The target was the polymerase nucleotidyl transferase domain-containing protein from Acetobacteraceae.

Target sequence: MQTSVSHLLSAVALEKLPALCRAHRVRRLDVFGSAVTDTFDDVRSDIDLLVDFEDLPLAGQADLYFGLHDALRALFGRNVDLLTERSIENPYLRRSIEATRQPLYASP

Starting minibinder sequence: KFYKRTLLFELLEYILEEMIKNGKISEETAEKIESEFEKLIKEKVDEDEYVDEDIKDSIKEKAKNGDYESALNELKDAINN

Co-folded model of the target and the binder:
């Protein structure tokens, strides 16, 4: 179901998202958490996003994360909470994320 | 705001990249430092903890200016608080 994401994000933002993700070497971007459920406060809540970057050399990886965070906040017009795959180690937290995650972008 | 664990990881990488770029440490040494800090972050910071972005600009500016010890100390303070 894409309904909660659709009413949070404009059609223009969703159209621009793939190019933005490619520019930041994103392999996959998912929305999860309250933005996907019907408990979301759609005006006040931050959007929880999970990013998986392409496998890259060490150089420049932090700039991609910070640049992506800024770009997503500007694109969606609201605060985002950007989580990386490598920062998750608790299996119960991971299962909770998996229960609500929906893809917004995946590289070809 | 940011997921605290994620932000601290990325700030650590930012500092280490600046040090490598400016010839202060080798890539091998950077990997050892990263491993030690990663262990500390995982011990002290919950996966679902958030932090405001104020430390982001402070630490990045210190690293850009070559103040690596000050940047790492601020990062360590953030890990413990």
């Amino acid at each position: 179901m894409q309904t909660s994401v659709s009413h949070l994000l404009s059609a223009v933002a969703l159209e621009k998202l793939p190019a933005l993700c490619r520019a930041h070497r994103v392999r996959r971007l998912d929305v999860f958490g309250s933005a996907v459920t019907d408990t979301f406060d759609d005006v006040r809540s931050d959007i929880d996003l999970l990013v998986d970057f392409e496998d890259l050399p060490l150089a420049g990886q932090a700039d991609l994360y910070f640049g992506l965070h800024d770009a997503l906040r500007a694109l969606f017009g609201r605060n985002v909470d950007l989580l990386t795959e490598r920062s998750i180690e608790n299996p119960y937290l991971r299962r909770s994320i998996e229960a609500t995650r929906q893809p917004l972008y995946a590289s070809p | 705001k940011f997921y605290k664990r994620t932000l601290l990881f990325e700030l650590l990488e930012y500092i280490l990249e600046e040090m490598i770029k400016n010839g202060k440490i080798s890539e091998e040494t950077a990997e050892k430092i990263e491993s030690e800090f990663e262990k500390l972050i995982k011990e002290k910071v919950d996966e679902d903890e958030y932090v405001d972005e104020d430390i982001k600009d402070s630490i990045k500016e210190k690293a850009k200016n070559g103040d690596y010890e000050s940047a790492l100390n601020e990062l360590k303070d953030a890990i413990n608080n």

All structures and binding effects described here were computed, and none was measured.

Y3E lowered predicted affinity relative to the starting design, the initial reference. Binder Y3, in the N-terminal loop, had rested against target F32, D81 and L83 and hydrogen-bonded to D48. The mutant could not be placed reliably on the target. Glutamate probably suffered both from losing the ring and from bringing negative charge toward two aspartates.

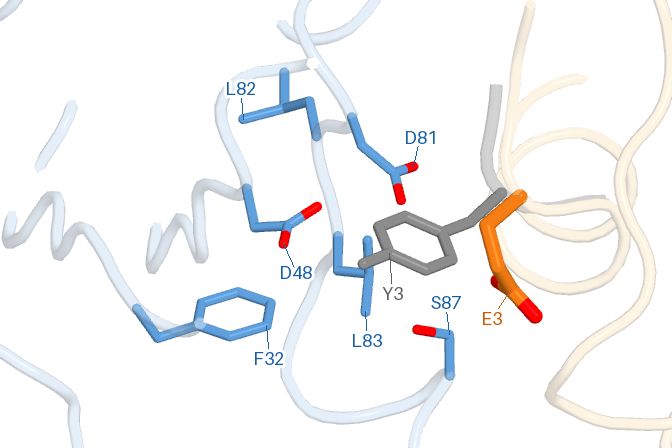
Y3E near target F32, D48, D81 and L83, with the old side chain gray, the new one orange and target residues blue. In every panel, a dashed line is a polar contact in that particular model; the discussion ignores those that don't recur across predictions.

With T6Y, predicted affinity was lower. T6, in the binder's first helix, had fitted against target Y65 and T84 and hydrogen-bonded to S87. No dependable pose emerged with tyrosine, suggesting that this spot had room for a small hydroxyl-bearing side chain but not a phenol.

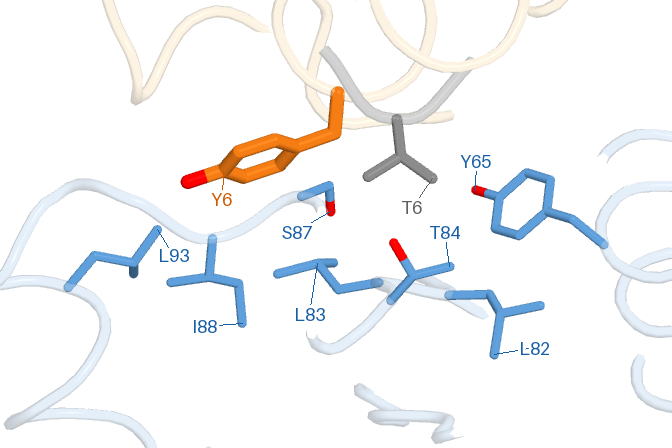
T6Y with target Y65, L83, T84 and S87.

The combination of Y3A, F9I, E10D and E27R also had lower predicted affinity, and its placement was uncertain. Alanine removed the ring at position 3, while aspartate shortened E10, which had lain against target Y65 and F66 and formed a salt bridge with R86. Binder F9 and E27 had only grazed the target. Position 3 was a plausible culprit, but no substitution was isolated.

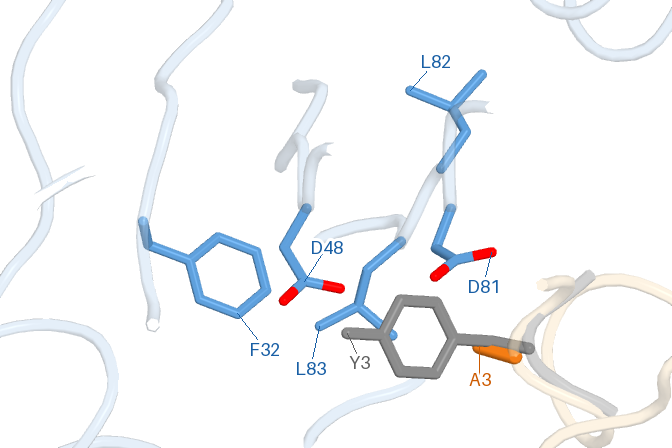
Y3A, with the mutant laid onto the earlier design's pose, near target F32, D48, D81 and L83.

F2Y, E10S, E34N and K56S together raised predicted affinity. Binder Y2 kept the phenylalanine's contacts with target Y65 and H69 and added F66. S10 stayed against Y65 and F66 but gave up the R86 salt bridge, and N34 remained peripheral. In the third helix, S56 lost the lysine's salt bridge to target D70 and most of its contact with F66, but also its unfavorable proximity to R73. Elsewhere, binder E13, L16 and E47 picked up target Q61, L58 and I88, respectively. The gain could not be assigned to any one change, and all four entered the new reference.

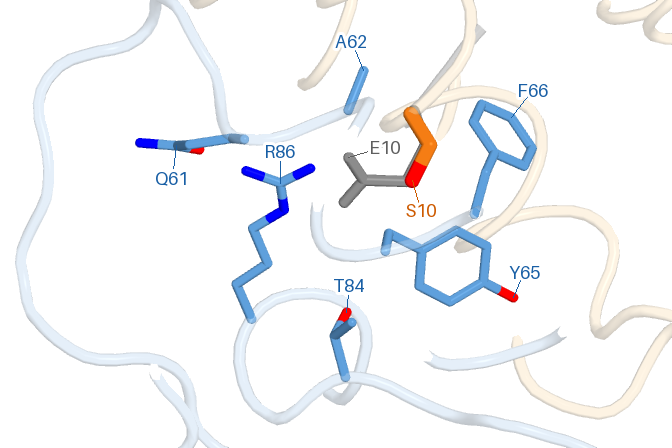
E10S with target Y65, F66 and R86.

E17R gave lower predicted affinity. Binder E17, farther along the first helix, had touched target A59 and hydrogen-bonded to the G60 backbone, despite sitting near the like-charged D63. Arginine might have been expected to pair with D63, yet no reliable complex was obtained. The carboxylate's ability to accept a backbone hydrogen bond probably mattered more than the nearby charge.

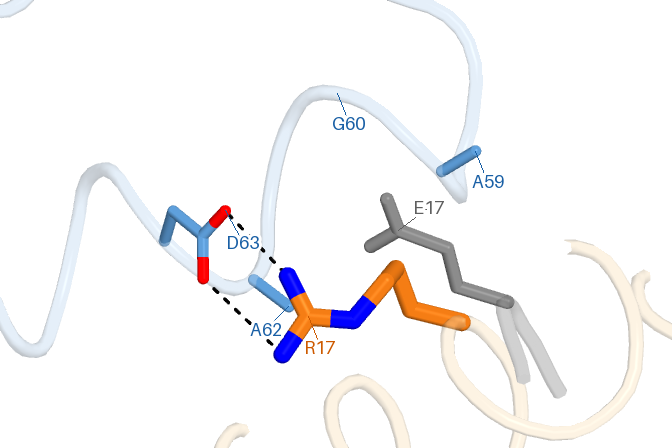
E17R beside target A59, G60, A62 and D63.

For the mutant carrying L7M, F9H, Y14K and N34Y, predicted affinity was much lower. In the reference, binder L7 met target F66, F9 lay against R86 and S87, and Y14 covered A62, while N34 just brushed L58. The mutant had no well-defined binding mode. Making two aromatic positions on the first helix more polar may have weakened that face, though the individual effects were inseparable.

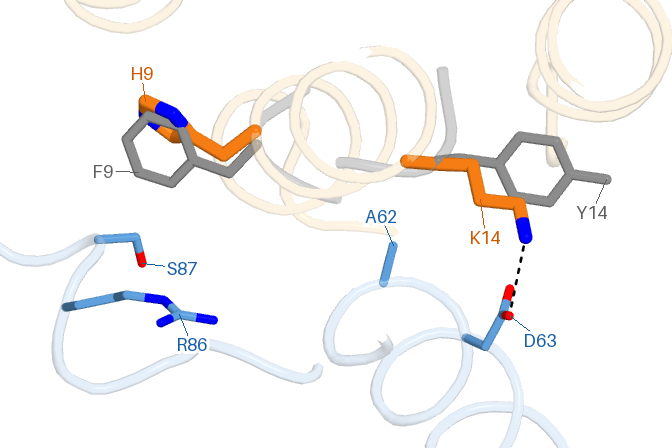
Y14K and F9H with target A62, D63, R86 and S87.

Predicted affinity was higher with E47Y. This glutamate, in the loop after the binder's second helix, had hydrogen-bonded to the backbone of target E89 and N90, but with its charge close to that of E89. Tyrosine instead settled against L83, I88, L93 and I97. Nonpolar contact and relief of repulsion apparently outweighed the loss of those hydrogen bonds and of a salt bridge between binder K42 and target E89. Y47 was carried forward.

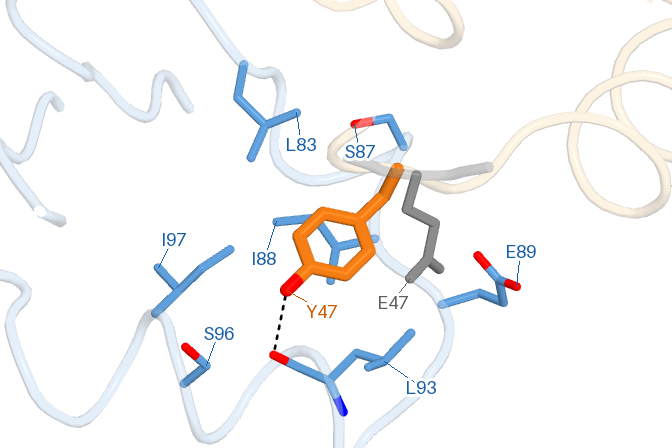
E47Y among target L83, I88, E89, L93 and I97.

Y3F made predicted affinity much higher. Removing the hydroxyl cost the hydrogen bond to target D48, but the ring now lay against L83, S87 and L93, and the residue's backbone hydrogen-bonded to D81. Binder K1 gained a salt bridge to D48, and T6 gained contact with L83 and a hydrogen bond to the T84 backbone, while Y2 left Y65 and F66. Freed from its polar partner, the ring seemed to find a more hydrophobic seat that also suited its neighbors. This mutant became the reference.

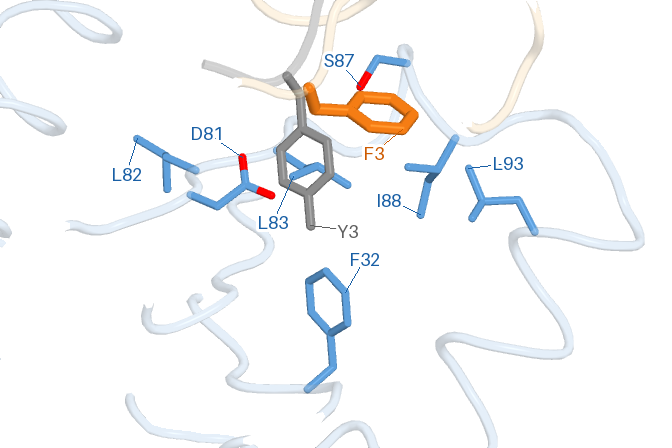
Y3F with target D81, L83, S87 and L93.

L11F led to much lower predicted affinity. Binder L11 had contacted target F66 from the first helix, and with phenylalanine the complex could no longer be modelled with confidence. Although two rings can pack well together, the larger, stiffer side chain may have crowded F66 or the binder's own core.

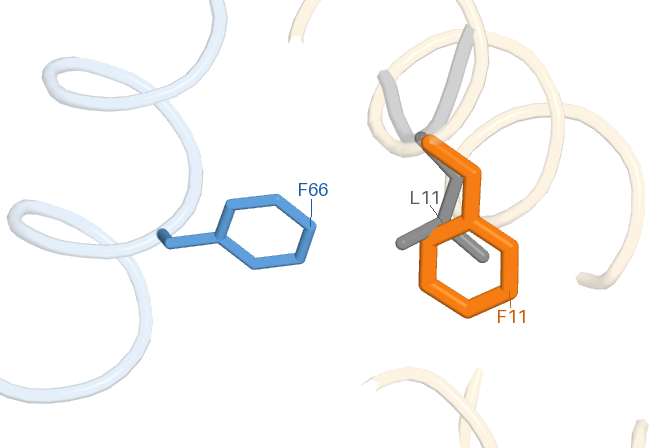
L11F next to target F66.

After K64D, predicted affinity was much lower and the binder's position was uncertain. K64, in the third helix, had no persistent contact with the target, so the contacts did not explain this result. Aspartate's poor helix propensity, or extra negative charge on an already acidic binder, may have contributed.

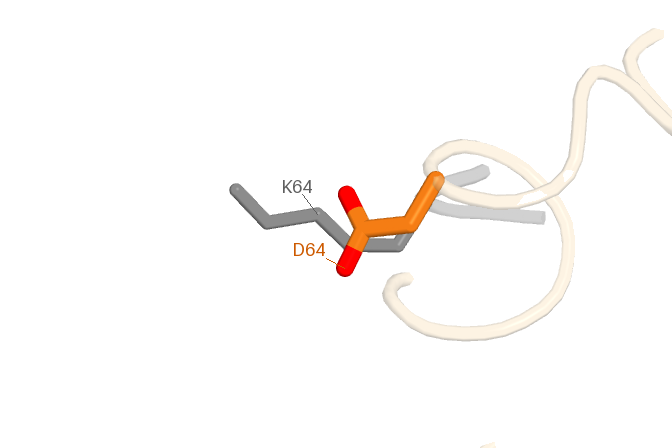
K64D, with no target residue close enough to be drawn.

S10M also left predicted affinity much lower. Methionine touched the same target residues as serine, Y65 and F66, and binder L7 regained contact with F66. However, the K1 salt bridge to target D48, the T6 hydrogen bond to the T84 backbone and the N34 contact with L58 all disappeared. The longer side chain may have nudged the helix out of its close fit.

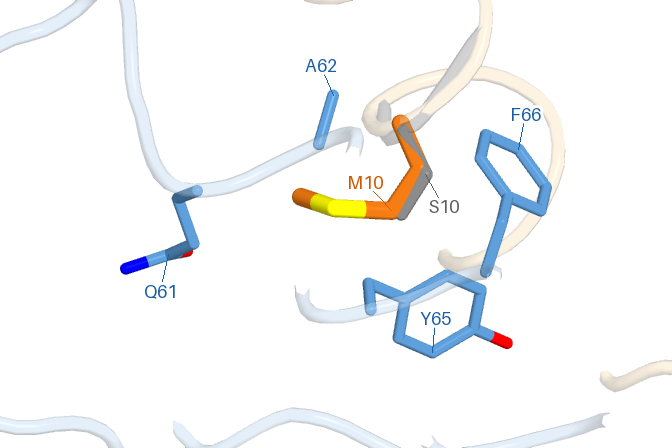
S10M with target A62, Y65 and F66.

E17D yielded higher predicted affinity. Like glutamate, aspartate touched target A59, hydrogen-bonded to the G60 backbone and remained near D63, so the contacts offered no clear explanation. A shorter side chain might make the same bond with less loss of flexibility. D17 was kept in the reference.

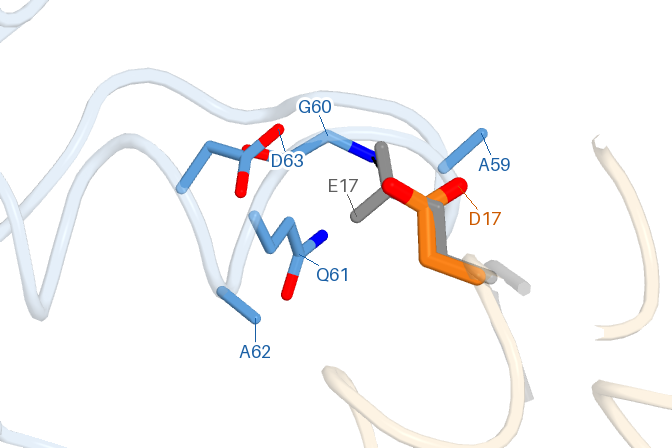
E17D beside target A59, G60 and D63.

With F3N, predicted affinity was much lower. Asparagine retained contact with target L83 but lost S87, L93 and the backbone hydrogen bond to D81. Binder T6 also lost its bond to the T84 backbone, and a new hydrogen bond from binder Y50 to target D81 did not compensate. As with glutamate earlier, a polar side chain seemed a poor replacement for the ring.

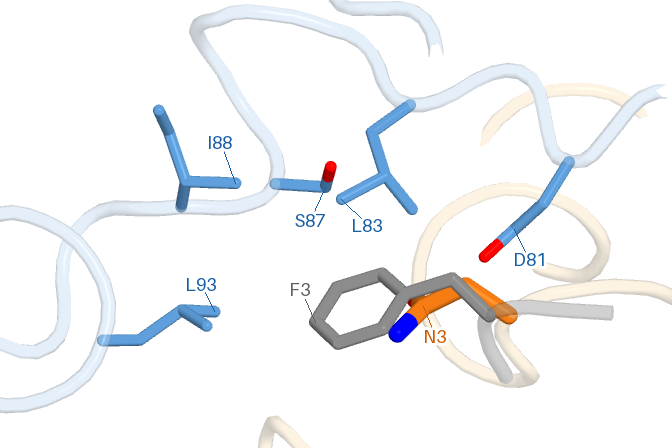
F3N with target D81, L83, S87 and L93.

Y14R produced much lower predicted affinity. Binder Y14 had covered target A62 and F66, whereas arginine left both and formed a salt bridge with D63. Farther away, binder F3 lost its contacts with D81's hydrogen-bonding partner atom, S87 and L93. An exposed ion pair was apparently a poor trade for aromatic packing, consistent with the earlier mutant containing Y14K.

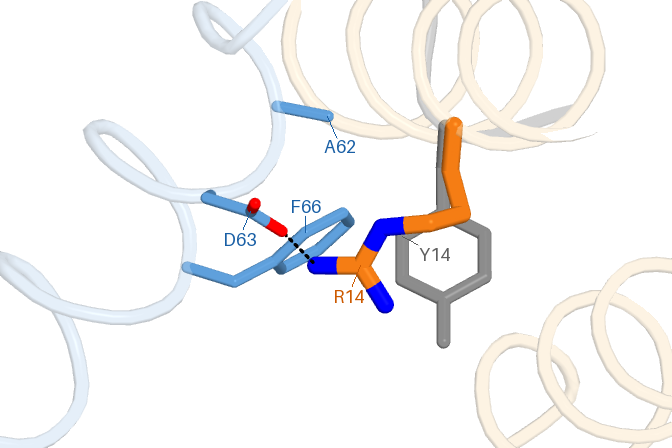
Y14R with target A62, D63 and F66.

Combining F9L, L16T, D17E and S56G gave much lower predicted affinity. L9 kept target S87 but lost R86, T16 no longer reached L58, and G56 lost a marginal contact with F66. Binder E31 and N34 also left L58. The restored E17 hydrogen-bonded to more of the target backbone, from G60 to A62, although glutamate had already been predicted to be less favorable than aspartate. Reduced packing around L58 and a glycine within a helix could both have hurt, but their shares were unresolved.

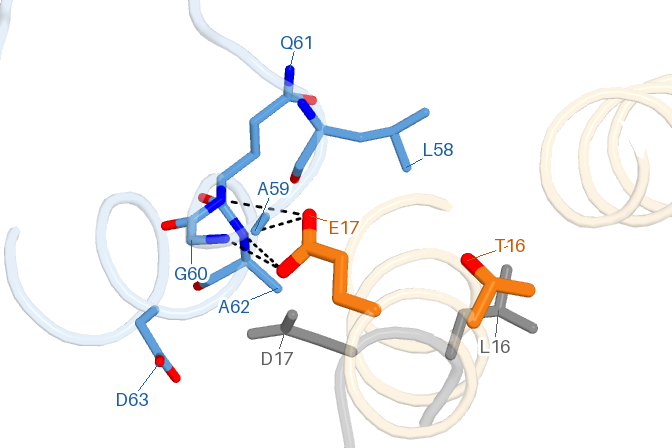
D17E and L16T near target L58, A59, G60, Q61 and A62.

Predicted affinity was much lower for Y47S. In the current reference, binder Y47 lay against target N90 and L93. Serine exchanged these contacts for hydrogen bonds to the backbone of S87 and E89, and binder F3 shifted from S87 and L93 toward F32 and D81. As with the original glutamate, backbone hydrogen bonds seemed worth less here than a ring, which may also have helped hold F3 in place.

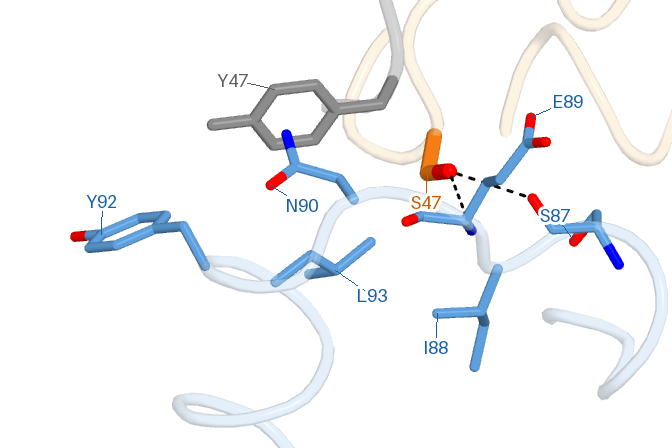
Y47S with target S87, E89, N90 and L93.

L16Y lowered predicted affinity. Tyrosine still met target L58, as leucine had, but binder N34 lost its contact with that residue. D17 was no longer close to target D63, and S56 gained contact with F66, neither of which offset the loss. The larger ring may have disturbed the fit around L58, though the contacts gave only a weak clue.

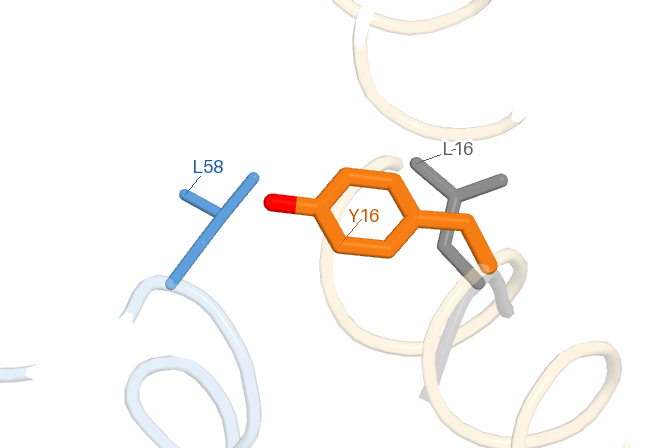
L16Y next to target L58.

The best design was the reference established by E17D. It carried F2Y, Y3F, E10S, E17D, E34N, E47Y and K56S, had a confidently modelled interface, and had much higher predicted affinity than the starting design.

Final sequence: KYFKRTLLFSLLEYILDEMIKNGKISEETAEKINSEFEKLIKEKVDYDEYVDEDISDSIKEKAKNGDYESALNELKDAINN

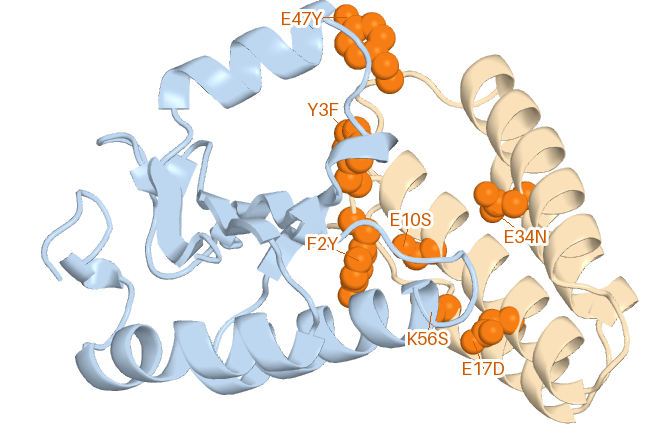
The final complex, with the target pale blue, the binder pale orange and side chains that differ from the start as orange spheres.

For this target, the predictions favored two aromatic anchors in the binder's loops: phenylalanine at position 3, against target L83, S87 and L93, and tyrosine at 47, against N90 and L93. Along the first helix, they favored small side chains at 6 and 10 beside target Y65, leucine at 11 against F66, tyrosine at 14 over A62 and F66, leucine at 16 against L58, and aspartate at 17 to engage the G60 backbone. Salt bridges completed the modelled interface, from binder K1 to target D48 and D81, E13 and E38 to R86, and K42 to E89, though none of these binder residues was varied. The predictions disfavored polar replacements for the rings at 3, 14 and 47, extra bulk at 6, 10, 11 and 16, arginine at 14 or 17 despite the nearby target D63, and aspartate at 64, even though that position lay outside the interface.